# Fitting a helical minibinder to profilin

The starting design is an 80-residue minibinder that lays its first and third helices against profilin, an actin-binding protein, here from Rhabditida.

Target sequence: MSGWDAYIALLTGRSPAIKRAAIIGTDGSVWTRTADANAFRASEAELKKFAALFKDINSVPSTGADLEDVHFIVPRTEENLIFGKKDKSGFFAAKIKTAIIIAIYEGENEVTASVRTGILIVM

Starting binder: SEAEFEEDEEILEELRRAYRELMRILNREDPDPGEVIEVLKRFIRLFDRTKDPGIKALVIFLAVAIFISINEDARAAEAR

Co-folded model of the target and the binder:
Amino acid sequence: MSGWDAYIALLTGRSPAIKRAAIIGTDGSVWTRTADANAFRASEAELKKFAALFKDINSVPSTGADLEDVHFIVPRTEENLIFGKKDKSGFFAAKIKTAIIIAIYEGENEVTASVRTGILIVM
Amino acid sequence: SEAEFEEDEEILEELRRAYRELMRILNREDPDPGEVIEVLKRFIRLFDRTKDPGIKALVIFLAVAIFISINEDARAAEAR
Repeated sequence: MSGWDAYIALLTGRSPAIKRAAIIGTDGSVWTRTADANAFRASEAELKKFAALFKDINSVPSTGADLEDVHFIVPRTEENLIFGKKDKSGFFAAKIKTAIIIAIYEGENEVTASVRTGILIVM
Repeated sequence: SEAEFEEDEEILEELRRAYRELMRILNREDPDPGEVIEVLKRFIRLFDRTKDPGIKALVIFLAVAIFISINEDARAAEAR
């Protein structure tokens, strides 16, 4: 198990709401395991397109984002952060120098979490 | 409840301030690891304070992403 996979286990283990996660290169290449139950199910082509969103992050709220063949609205972005929402699910995505960390969440109190996510402000 | 909703709004505001401070620290040419650790401690306190699973997930996600960023910089330097 690589050190990258240990971070996925930390995310899903510390937060039951985080169901799947991955670390990818900025080119869309997957660095973490793809075979586990918590593995990300997005294609390389989809992840390449997703990674490119960070090149013009301010435009992302107007277009939304696609992961695992699901279209998410993007209510908010911040420096190197994209937040996605679809029904009771959503994603967090953060770009660091050479990688992107992505987590899919499914909250048990999703209506409340969705409202509070909409008021999360980073200035 | 209303009390929990208001407390979670305060937690989100504190998270926003901590995240912005962290971005300021990391945008320096030579970020101080001690300052980064202090912000991560603030994330941990916010994690413990909230009962909302979505806010907990966000706080943990940010903490892990920042920790990876620090380790990635160290690994990139060694890879040369």

Helix 3 supplies most of the interface. Its F61 reaches the target's strands, V64 and I68 meet the target's N-terminal helix, and E72 and D73 make polar contacts with a target loop. Binder helix 1 lies against the target's C-terminal helix and the region around target L81.

All structures and binding outcomes here are computed, not measured. Each variant makes replacements in the baseline, the best design so far, and is compared with it.

## Helix 3 and its neighbors on helix 1

What does A57V+V64R do, given that A57 rests on target I18 and V64 on target Y7, L10 and L11? It is predicted to diminish binding sharply, and the model cannot place the binder reliably. A long, charged arginine probably suits this hydrophobic patch poorly, though the added bulk at 57 may contribute.

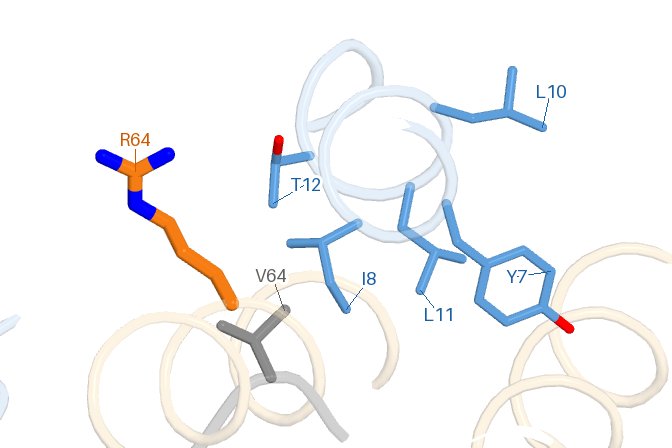
V64R is shown near target Y7, L10 and L11, with the old side chain gray, the new one orange and target residues blue. Only one of the repeated predictions is pictured each time, with dashes for its possible hydrogen bonds; only those that persist from model to model count as bonds in the text.

R20 forms a salt bridge with target E78, while G54 grazes target F92. How does R20K+G54P fare? The calculation disfavors it. K20 keeps the charge but finds no lasting partner, P54 meets target A113, and binder R16 leaves target V122. Either the lost salt bridge or proline's restricted backbone could be responsible.

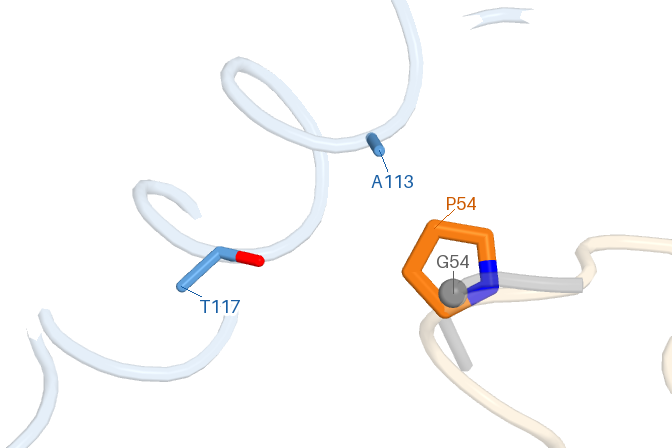
G54P is shown beside target A113 and T117.

What about P53M+E72V, where P53 skims target S15 and A17, and E72 touches target I96 and hydrogen-bonds to target T98? By the model, this variant is less likely to bind. M53 reaches target P16 and V72 meets target W4 and W31, but these nonpolar contacts may not repay the lost hydrogen bonds from E72 and from binder Y19.

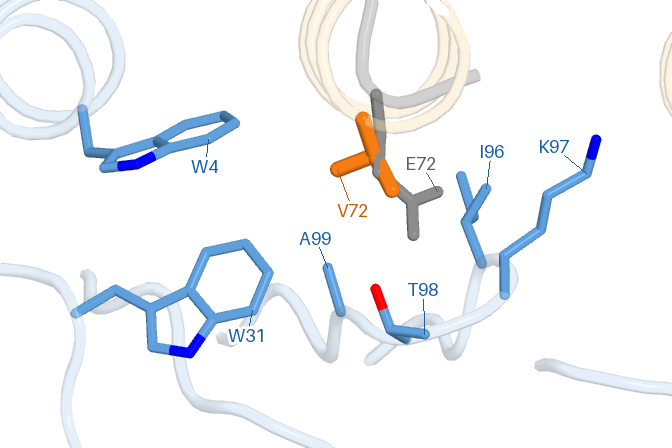
E72V is shown with target W4, W31, I96 and T98.

## The center of the interface

Y19 touches target L81 and V122 and hydrogen-bonds to the backbone of target E79; F61 nestles among target L11, F92 to A94 and I101 to A103. What follows from Y19H+F61L? Predicted binding falls steeply, with no dependable placement of the binder. Both side chains shrink, so lost packing is plausible at either site.

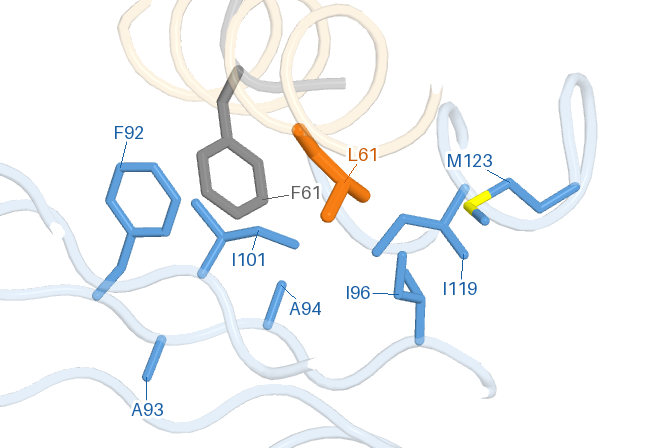
F61L is shown among target F92, A93, A94 and I101.

L12Y+F61M puts methionine in that same pocket and changes L12, which has no stable target contact. How does the calculation respond? It strongly disfavors the pair and settles on no clear arrangement. A flexible chain may be a poor substitute for a broad, flat ring, although the tyrosine's effect cannot be separated.

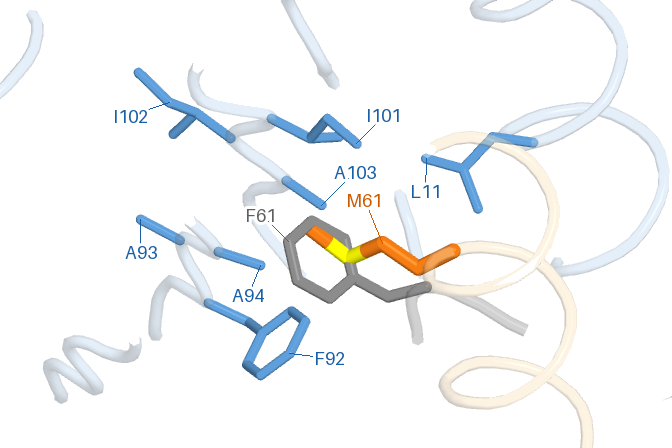
F61M is shown among target L11, F92, I101 and A103.

What happens with F5Q+V64P, when F5 lacks a consistent partner and V64 sits on target Y7, L10 and L11? The variant is far less likely to bind, by the model, and its position is uncertain. Proline lacks the backbone hydrogen a helix needs, so it probably distorts the middle of helix 3.

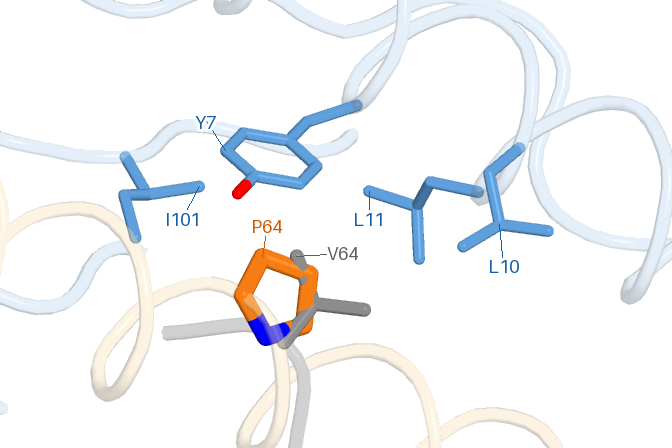
V64P is shown against target Y7, L10 and L11.

E9 makes no regular contact with profilin, and L62 leans on target L81. What comes of E9R+L62F? It is predicted to boost binding, and both replacements enter the baseline. F62 spans target L81 and M123, binder Y19 also reaches M123, and binder E72 gains a hydrogen bond to the backbone of target K97. R9 remains unengaged. Fuller packing may help, but so may the change in charge.

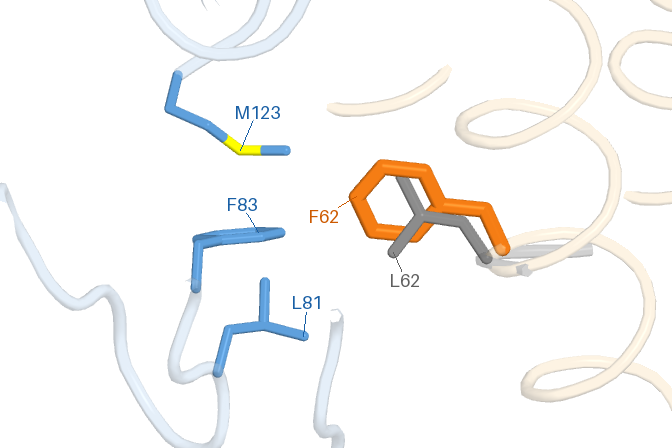
L62F is shown with target L81, F83 and M123.

How does F61V+D73N compare, with F61 lying on the target's strands and D73 salt-bridged to target K97? The calculation heavily disfavors it and yields no trustworthy complex. Valine likely underfills the pocket, while neutral asparagine cannot preserve the charge pair.

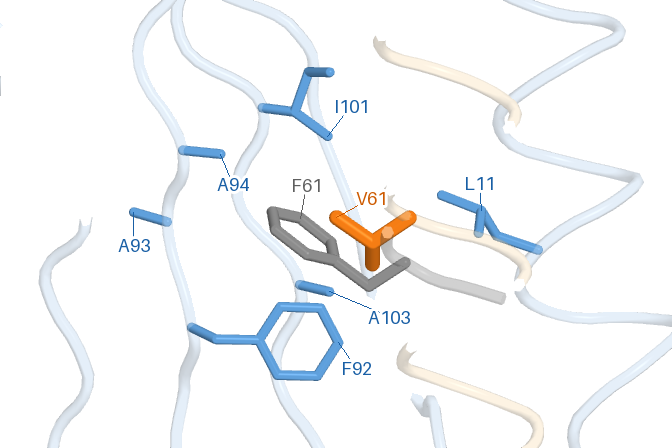
F61V is shown among target L11, F92, A94 and I101.

## The two ends of helix 3

In this baseline, G54 brushes target V111, S114 and V115, and I60 rests against target L11 and R14. What does G54I+I60A bring? It is predicted to diminish binding. I54 meets target Y105, G107 and A113, while A60 hardly reaches profilin. The binder shifts, and helix 1 loses contacts with target I121 and V122, suggesting that the redistributed bulk unsettles the fit.

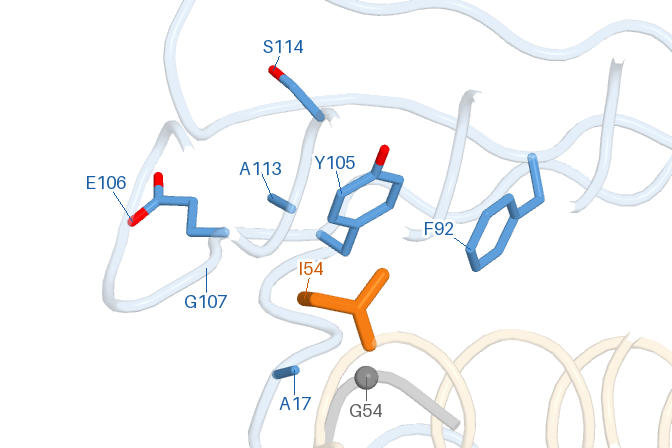
G54I is shown near target Y105, G107 and A113.

F67 lies against target Y7, and N71 hydrogen-bonds to the same tyrosine. What is the effect of F67M+N71R? By the model, the variant is more likely to bind, and it becomes the baseline. M67 touches target L10, and R71 lies along target W4 and Y7. Backbone hydrogen bonds appear from binder E29 to target K97 and from binder G54 to target S114, though contacts with target M123 disappear. Arginine's flat, charged end often suits aromatic rings, which may explain part of the shared gain.

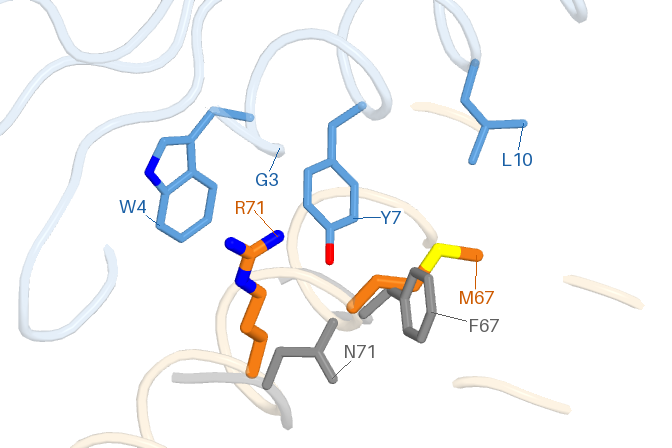
F67M+N71R is shown beside target W4, Y7 and L10.

With G54 now bonded to target S114 and I60 still on target L11 and R14, how does G54I+I60L do? The calculation disfavors it. L60 keeps both partners and adds target S15, whereas I54 trades the hydrogen bond for contact with target Y105. Crowding at 54 seems the likelier cause.

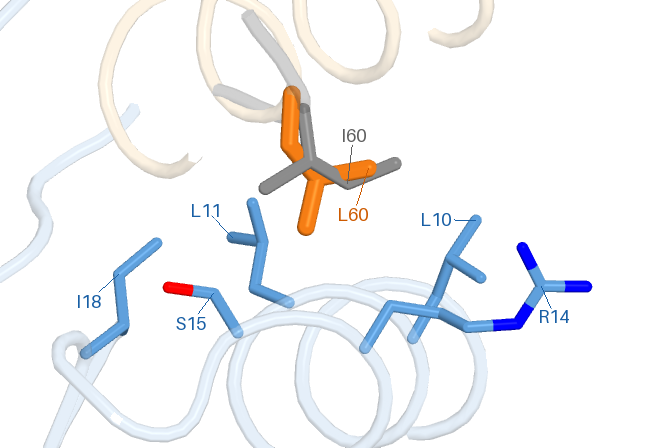
I60L is shown with target L11, R14 and S15.

## Across the hydrophobic face

L15 touches target V122, and V64 fits against target Y7, L10 and L11. What if L15A+V64L shrinks one and enlarges the other? Binding is predicted to diminish. A15 scarcely reaches its partner. L64 retains all of valine's contacts, but binder I60 loses target R14 and binder M67 loses target L10, hinting that leucine displaces its neighbors.

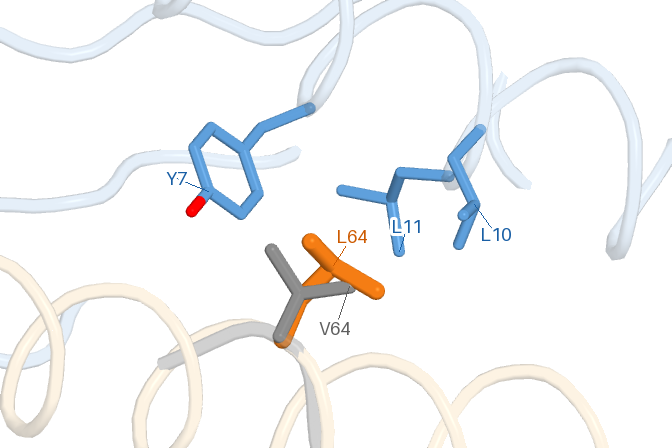
V64L is shown against target Y7, L10 and L11.

What does F61V+E72L do to F61's seat on the strands and E72's contacts with target W4, W31, I96 and T98? The model finds binding much less likely. V61 touches only target L11 and F92, and L72 keeps only the tryptophans. An underfilled pocket and a lost hydrogen bond could both contribute.

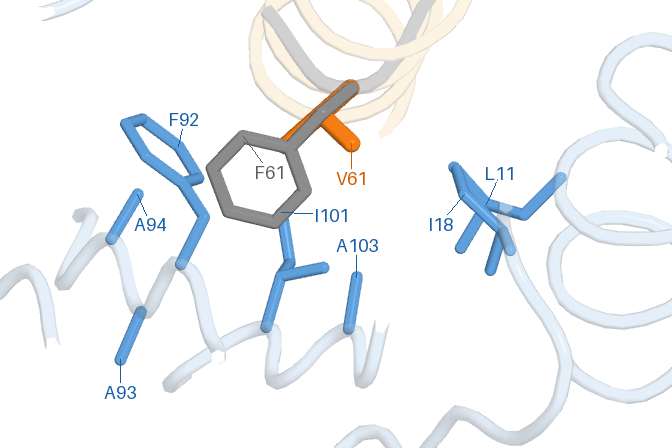
F61V is shown with target L11, F92, I101 and A103.

G54I+R75M alters the glycine bonded to target S114 and an arginine that now has no steady partner. Where does it land? It is strongly disfavored by the calculation. I54 meets target Y105 and G107, M75 stays unengaged, and the binder moves, with helix 1 losing contacts to target I121 and V122. Bulk at 54 again appears to disturb the fit.

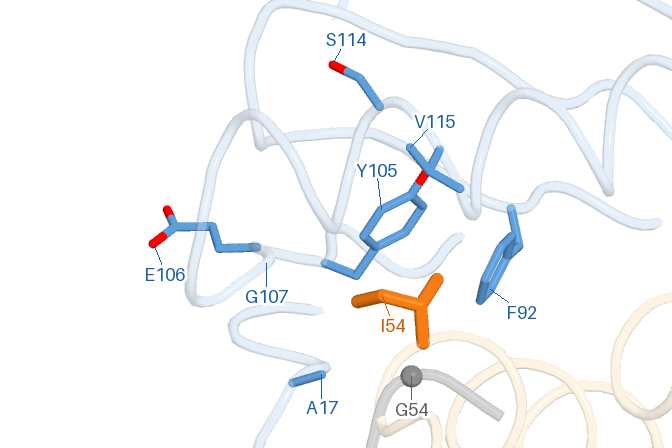
G54I is shown near target Y105, G107 and S114.

How about L12A+Y19L, with L12 now on target I121 and Y19 on target L81 and V122? This pair is predicted to diminish binding. A12 keeps its partner, but L19 only grazes target V122. Binder R16 gains hydrogen bonds to the target backbone and binder R20 pairs with target E78, apparently too little to offset the lost packing.

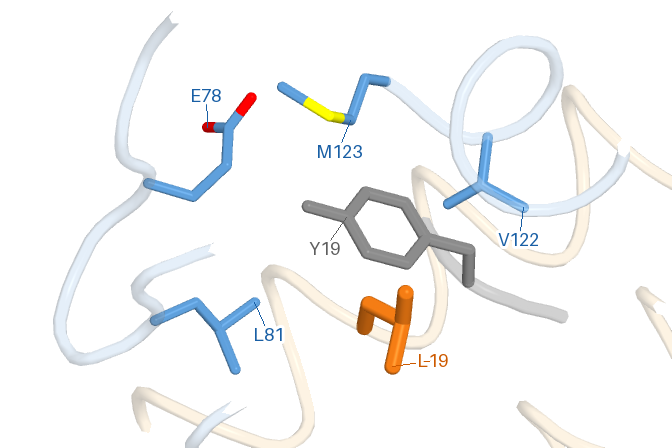
Y19L is shown with target E78, L81 and V122.

L26 lightly touches target N80, while F61 covers target F92 to A94, I101 and A103. What results from L26V+F61V? Predicted binding drops greatly. V26 has no lasting contact, and V61 retains only target F92. Since L26 offered little contact, the missing ring is the more plausible cause.

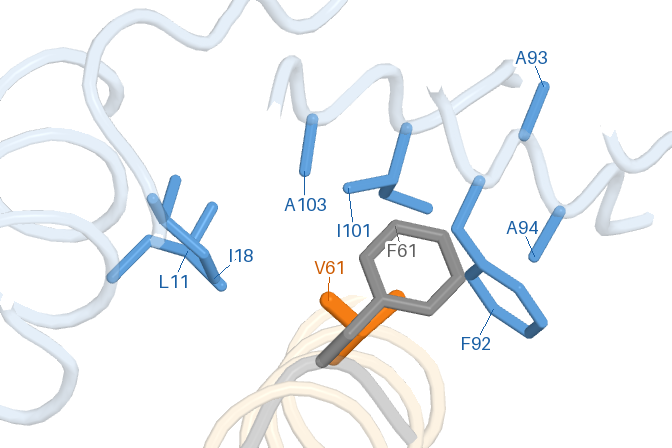
F61V is shown among target F92, A93, A94, I101 and A103.

What happens when L12A+L15R replaces the leucines resting on target I121 and V122? By the model, binding becomes far less likely. A12 makes only glancing contact, R15 finds no stable partner, and binder Y19 leaves target L81. This nonpolar stretch of profilin probably needs hydrophobic cover that the pair cannot supply.

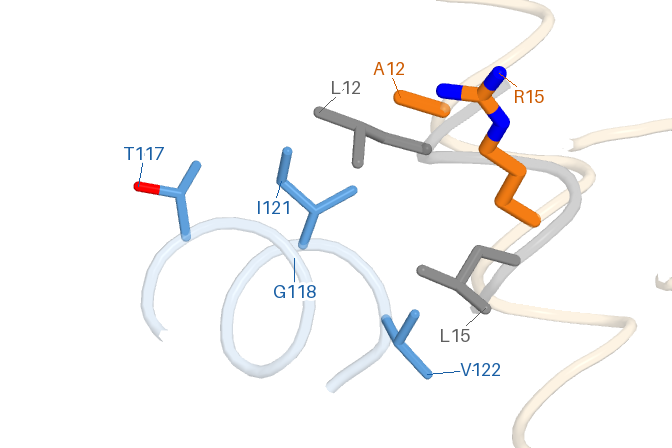
L12A+L15R is shown opposite target G118, I121 and V122.

## The target's strands and adjoining loop

The backbone of E29 hydrogen-bonds to target K97, and F62 lies on target L81 and F83. What does E29D+F62L do? Predicted binding is essentially unchanged, so the baseline stays. D29 loses the bond, L62 meets target M123, and binder F61 adds target I102. Position 62 seems to accept either hydrophobic residue, a caution against crediting the earlier E9R+L62F gain to the ring alone.

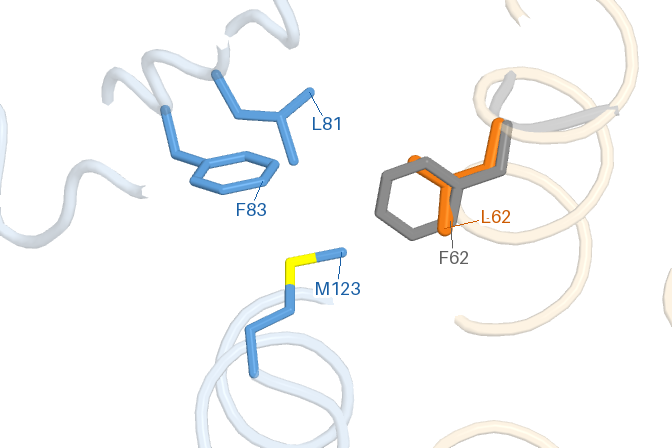
F62L is shown with target L81, F83 and M123.

F61V+I68V trims both the residue in the strand pocket and I68, which touches target Y7, I23, I96 and I101. How does it fare? The calculation disfavors it by a wide margin. V68 keeps most partners, exchanging target I23 for W4, but V61 holds only target F92. As with every F61 replacement, loss of the ring is the leading suspect.

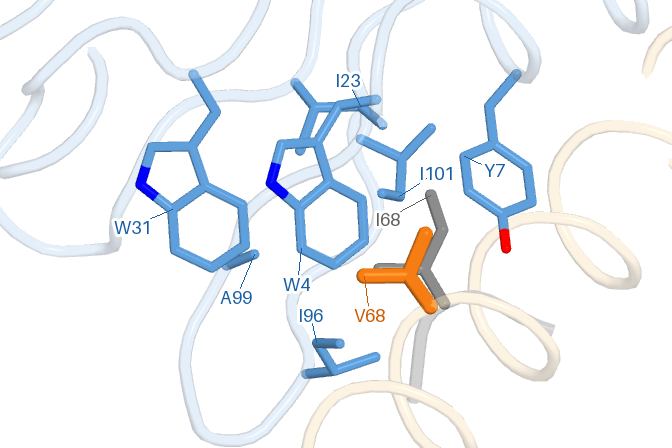
I68V is shown among target W4, Y7, I23, I96 and I101.

## The whole interface

The best design carries E9R+L62F+F67M+N71R. It is predicted to bind far better than the starting design, and its interface is modelled with confidence.

Final binder: SEAEFEEDREILEELRRAYRELMRILNREDPDPGEVIEVLKRFIRLFDRTKDPGIKALVIFFAVAIMISIREDARAAEAR

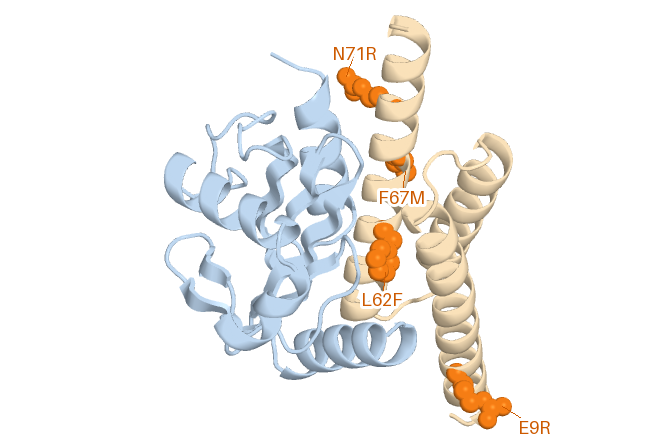
The final complex is shown with profilin pale blue, the binder pale orange and side chains that differ from the start as orange spheres.

Because replacements come in pairs, preferences at single positions remain inferences. The predictions most consistently favor phenylalanine at binder position 61, spread across the target's strands. Around it they favor a hydrophobic face, with compact V64 against the target's N-terminal helix, I60 and I68 on either side, and phenylalanine or leucine at 62. On helix 1, they favor keeping L12, L15 and Y19 over target I121, V122 and L81.

At the edges, they favor glycine at 54 beside target S114, and M67 together with R71 against target L10, W4 and Y7. The favored design also keeps acidic E72 and D73 for target T98 and K97. The predictions argue against smaller, nonaromatic residues at 61, bulk or proline at 54 and 64, and arginine at 15 or 64, where profilin presents a nonpolar surface.